# Changing a nanobody against a Streptomyces zinc finger protein

The target is a zinc finger DksA/TraR C4-type domain-containing protein from Streptomyces.

Target sequence: MAGLAPNELDALRENLEEQRRFRIEQLREFGEPSPARAVRLREQRSAGQQEVHLRLAATARMVLADVEAALERMDRGRYGNCHRCARPIPLDRLEIVPQARYCVRCHQAREAER

Starting nanobody, numbered sequentially along the chain: EVQVVESGGGLVQPGGSLRLSCAASGFTSNIPDYIIAWYRQAPGNQHERVAIILFRSITYYRDSVKGRFTISRDNAKNTGYLQMNSLKSEDTAVYYCATTNLLGFSGSGEFDYWGQGTQVTVSS

All structures and binding outcomes here are computed predictions, not measurements.

Step 1. The predicted effect of I58→S, in the binder's CDR2, on binding is strongly negative. The isoleucine rests against target N15 and E18, a surface that a small, polar serine probably cannot cover. The variant has no reliable pose to confirm this, and the parent stays.

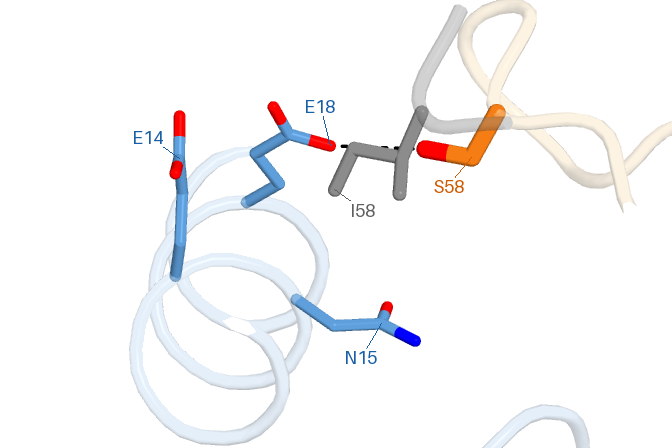
I58→S beside target E14, N15 and E18, with the old side chain gray, the new one orange and target residues blue. Each close-up shows one of several predicted models, with close polar atoms joined by dashes; the description keeps to bonds found in a majority of the models.

Step 2. R56→Y, also in CDR2, is predicted to be favorable for binding. Arginine forms salt bridges with target E18 and E25. Tyrosine instead lies against E18, R21 and F22 and hydrogen bonds to E25, while the binder's backbone at 56 and 58 gains hydrogen bonds to E18. This helical surface seems to reward a broad ring more than charge pairing. The variant becomes the parent.

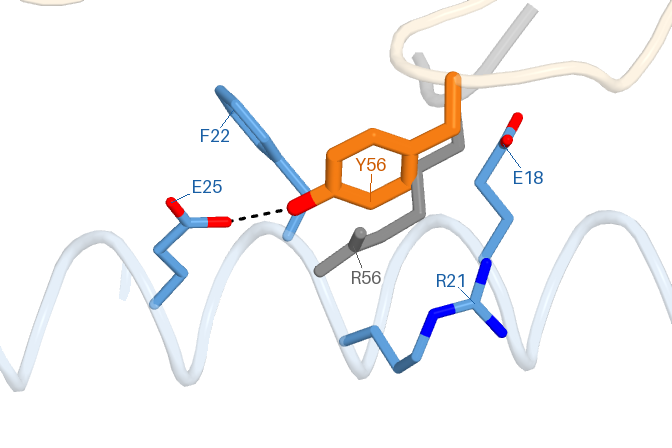
R56→Y with target E18, R21, F22 and E25.

Step 3. Set against the parent, the CDR1 variant I31→S shows superior predicted binding. Isoleucine sits against target E29 and F30, whereas serine only grazes F22. The benefit may be indirect: binder P32 now meets target F22, and binder D33 hydrogen bonds to target Q26, although binder Y56 gives up some contacts. The change is carried forward.

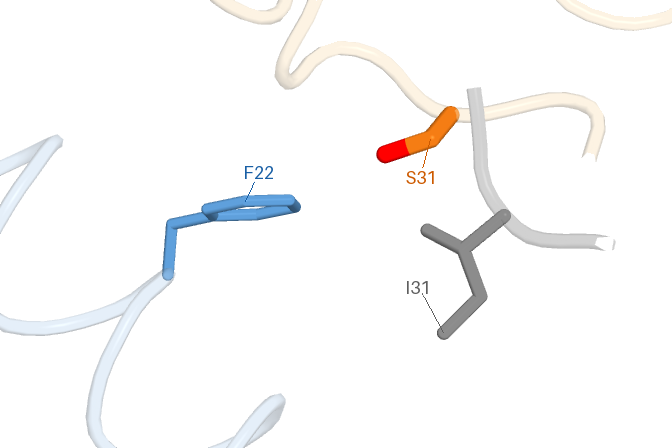
I31→S near target F22, with the old binder laid onto the new pose.

Step 4. L54→N in CDR2 has a strongly negative effect on modelled binding. Leucine only brushes target E95 and I96, while asparagine hydrogen bonds to target N15. Other contacts rearrange, with binder D33 losing target F22 and Q26. The leucine may help shape the loop in a way that a new hydrogen bond cannot replace, and it stays.

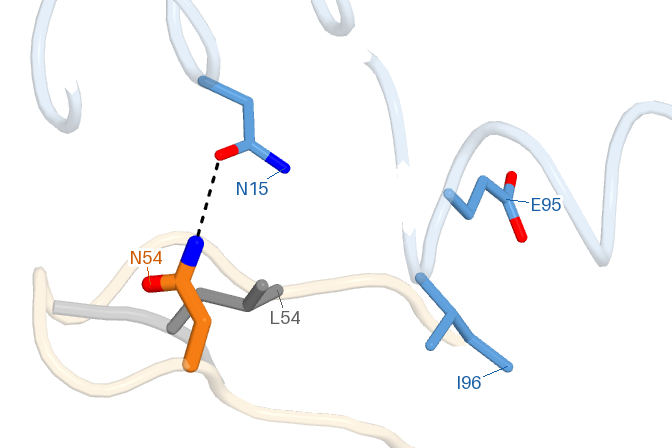
L54→N with target N15, E95 and I96.

Step 5. Y60→W in CDR2 is predicted to be highly unfavorable for binding. Tyrosine links two target helices, hydrogen bonding to N15 and leaning on E95. Tryptophan is bulkier and lacks the hydroxyl, so it may fit poorly, though no dependable pose emerges. The parent is unchanged.

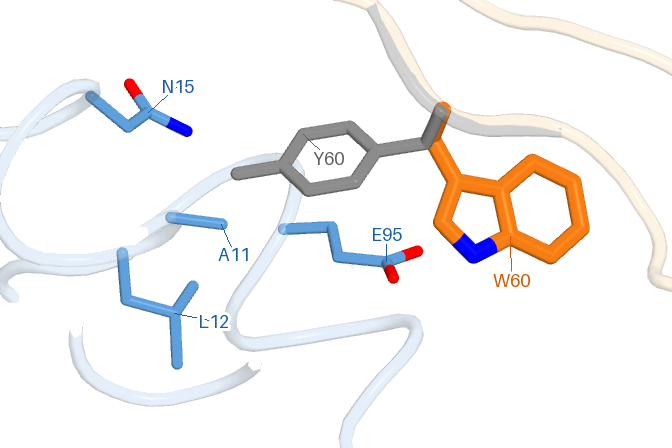
Y60→W laid onto the earlier design's pose, with target A11, L12, N15 and E95.

Step 6. With D33→S in CDR1 and G107→Y in CDR3, computed binding is superior to the parent's. Serine gives up the aspartate's contacts with target F22, R23 and Q26, including a salt bridge. Tyrosine keeps the glycine's backbone hydrogen bond to target R93, nestles against M62, V63, D66 and Q99, and hydrogen bonds to D66 and the M62 backbone. The pose shifts, bringing binder Y34 onto target F22. The tyrosine's added contacts are a plausible explanation, but neither change is tested alone. Both enter the parent.

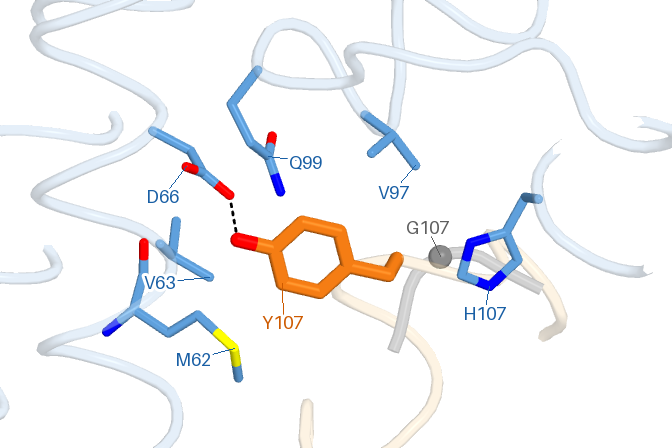
G107→Y with target M62, V63, D66 and Q99, the old binder laid onto the new pose.

Step 7. The joint effect of Y34→V in CDR1 and I58→K in CDR2 on predicted binding is strongly negative. Valine loses the tyrosine's contact with target F22. Lysine forms a salt bridge with target E14 but lacks the isoleucine's packing and backbone hydrogen bond at E18, and binder F55 and Y56 also lose contacts there. This step alone cannot divide the blame, and neither change is kept.

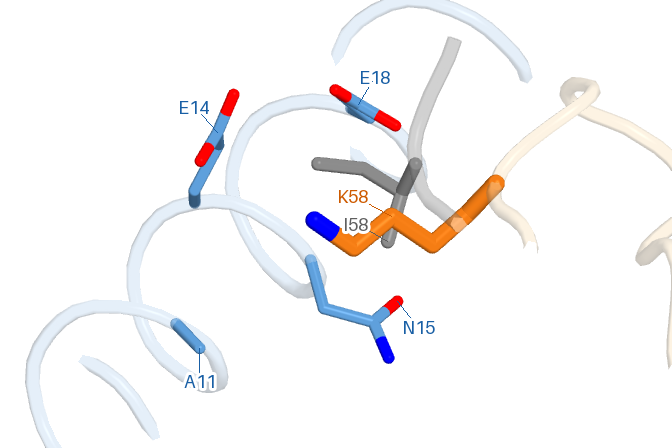
I58→K with target A11, E14, N15 and E18.

Step 8. S57→T in CDR2 is expected to be neutral for binding. Both residues hydrogen bond to target E18 through backbone and side chain. Threonine preserves the hydroxyl and its extra methyl appears to add little, so serine stays.

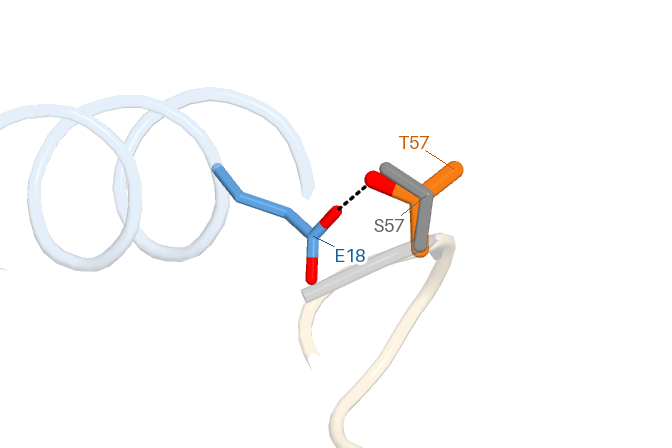
S57→T with target E18.

Step 9. Compared with the parent, the CDR3 variant G109→E has inferior predicted binding. Glycine lightly touches target R93, I96 and V97. Glutamate lies against R93 without forming a salt bridge, while binder S106 and Y107 lose hydrogen bonds to target R23, Q99 and M62. A side chain here may disturb the loop, and the change is dropped.

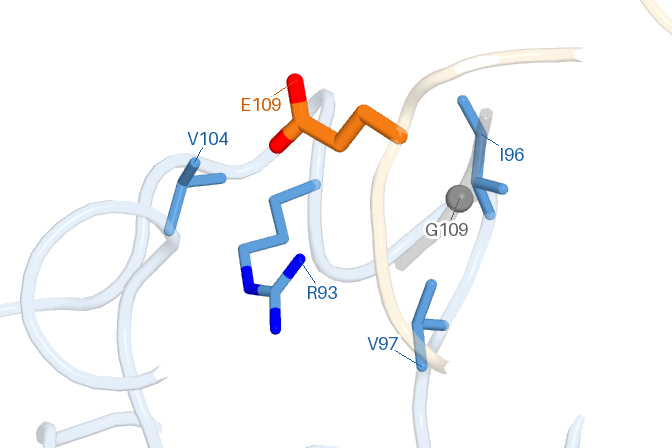
G109→E with target R93, I96, V97 and V104.

Step 10. The effect of S31→I, which restores the starting CDR1 residue, is neutral for modelled binding. Serine now has no lasting target contact, and isoleucine reaches target L56 with no clear benefit. The advantage in step 3 apparently depended on the earlier sequence and pose. The parent keeps serine.

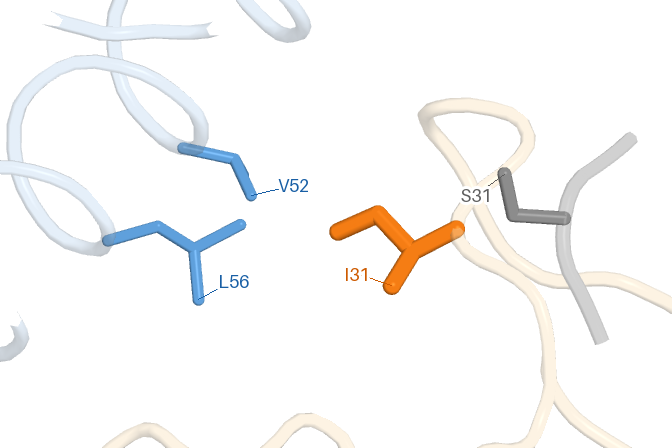
S31→I with target V52 and L56, the old binder laid onto the new pose.

Step 11. Y60→D in CDR2 is highly unfavorable for predicted binding. Aspartate is probably too short to span target N15 and E95 as tyrosine does, and its charge could repel E95. With no trustworthy pose, that remains an inference. Tyrosine stays.

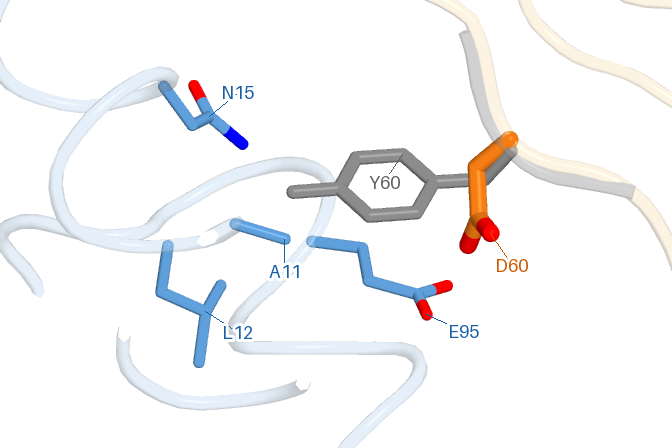
Y60→D laid onto the earlier design's pose, with target A11, L12, N15 and E95.

Step 12. The variant combining Y60→F in CDR2 and L103→E in CDR3 is far inferior to the parent in computed binding. Phenylalanine touches target A11 and E95 but cannot hydrogen bond to N15. Glutamate loses the leucine's contact with target R55 and puts a charge against hydrophobic L56. The pose also shifts. Either change could be responsible, and both are dropped.

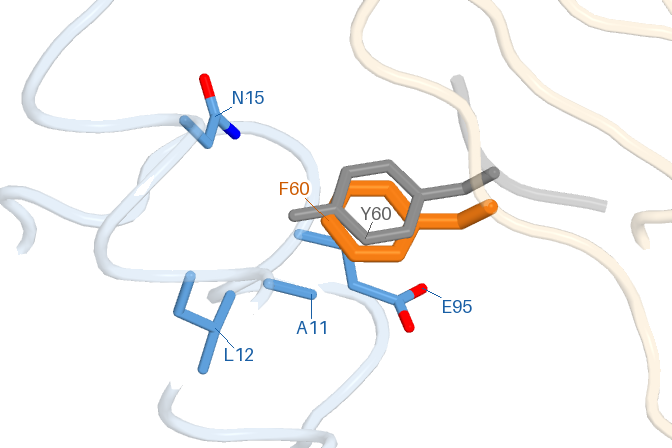
Y60→F with target A11, L12, N15 and E95.

Step 13. G109→K in CDR3 has a negative predicted effect on binding. Where glycine skims target R93, I96 and V97, lysine finds no stable partner. Binder S106 and Y107 lose the same hydrogen bonds as in step 9. Since opposite charges do similar harm, glycine's small size or flexibility is probably what matters, and it is retained.

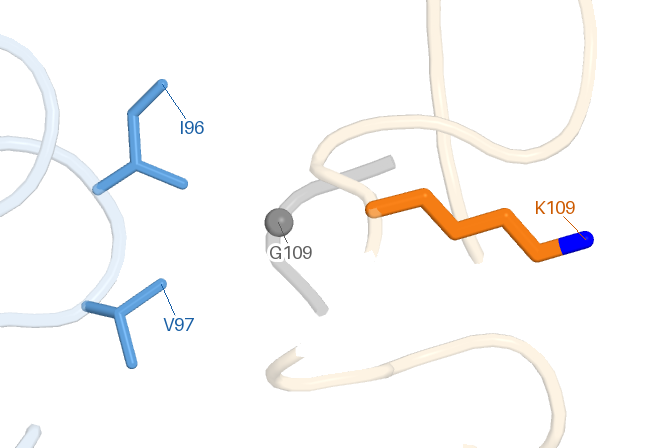
G109→K with target I96 and V97.

Step 14. Together, Y60→G in CDR2 and Y107→I in CDR3 are predicted to be very unfavorable for binding. Glycine abandons target N15 and E95. Isoleucine touches target M62 and H107 but makes none of the hydrogen bonds of binder Y107. Both losses could matter, though their shares cannot be separated. The parent stands.

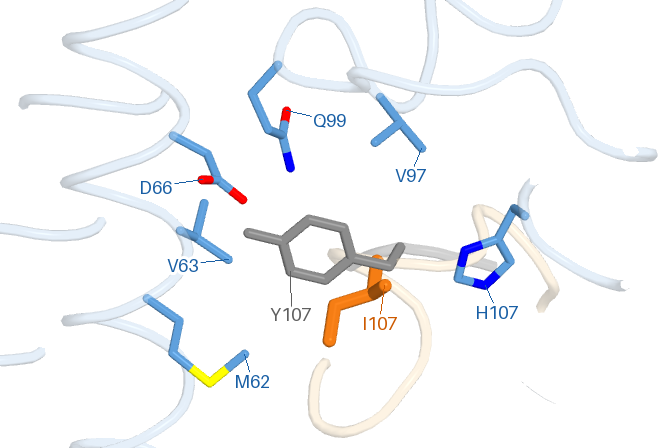
Y107→I with target M62, V63, D66, V97, Q99 and H107.

Step 15. With Y34→V alone in CDR1, predicted binding is about the same as the parent's. Valine here keeps the tyrosine's contact with target F22, so a smaller hydrophobic group seems sufficient. This points to I58→K, alone or in combination, as the likely problem in step 7. The parent retains tyrosine.

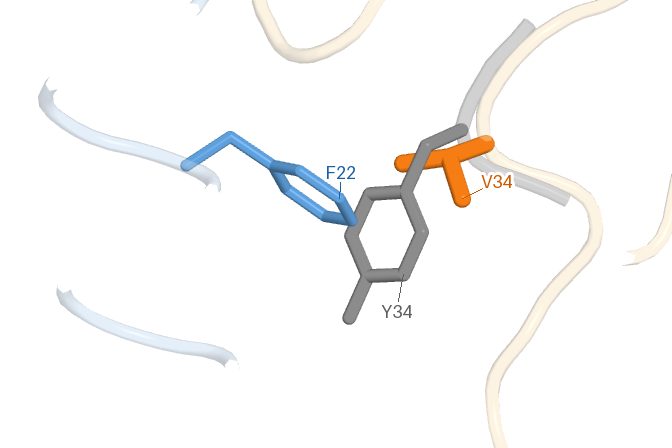
Y34→V with target F22.

Step 16. The modelled effect of F55→Y in CDR2 on binding is neutral. Both rings lie against target E18, Q19 and F22. Tyrosine adds a hydrogen bond to Q19 but loses the backbone bond to E18, and several CDR3 contacts are exchanged. Gains and losses appear to cancel, and phenylalanine stays.

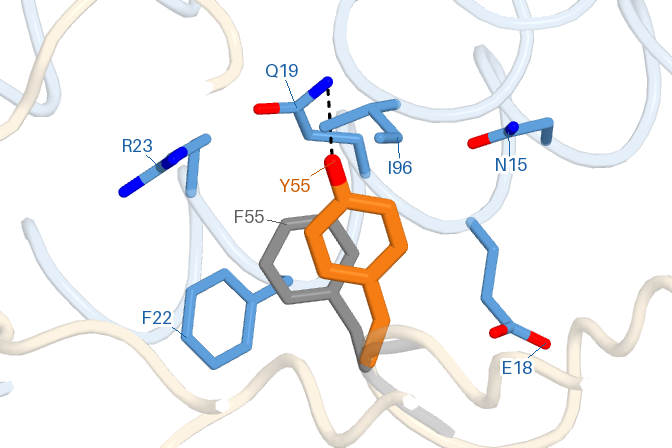
F55→Y with target N15, E18, Q19, F22, R23 and I96.

The best design is the parent from step 6, carrying I31→S, D33→S, R56→Y and G107→Y. Its predicted binding is far better than the starting nanobody's, and its interface is modelled with confidence.

Final sequence: EVQVVESGGGLVQPGGSLRLSCAASGFTSNSPSYIIAWYRQAPGNQHERVAIILFYSITYYRDSVKGRFTISRDNAKNTGYLQMNSLKSEDTAVYYCATTNLLGFSYSGEFDYWGQGTQVTVSS

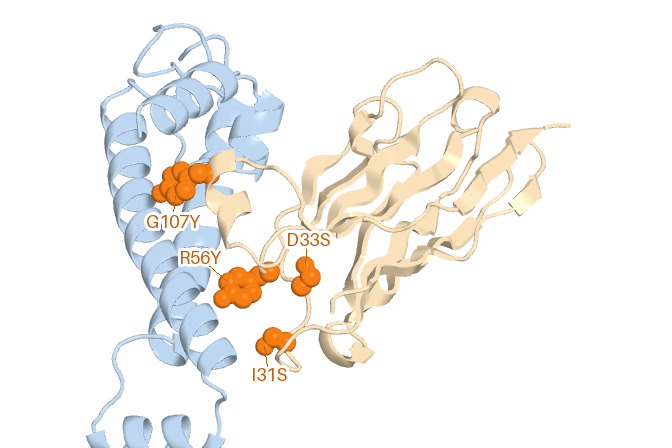
The final complex, with the target pale blue, the binder pale orange and side chains that differ from the start as orange spheres.

Against this target, the predictions favor a CDR2 that lies closely along the target helix from E14 to F22. In the binder, that means aromatic rings at 55 and 56, serine or threonine at 57 and isoleucine at 58, with backbone hydrogen bonds converging on target E18. Leucine is preferred to asparagine at 54. At 60, tyrosine links target N15 and E95, and every variant lacking it is predicted to bind far worse.

In CDR3, the favored design has tyrosine at 107 against target M62, V63, D66 and Q99, and glycine at 109. Hydrophobic binder residues L102, L103 and F105 cover target F22, L56 and I96, respectively. Binder S106 hydrogen bonds to target R23 and Q99, and framework R49 pairs with target E95, though none of these five is tested alone. CDR1 looks more tolerant, accepting serine or isoleucine at 31 and tyrosine or valine at 34.

The predictions argue against polar or charged residues at binder position 58, replacing the tyrosine at 60, and either charge at 109. They also caution against accepting a new hydrogen bond or salt bridge when it costs the neighboring residues their fit.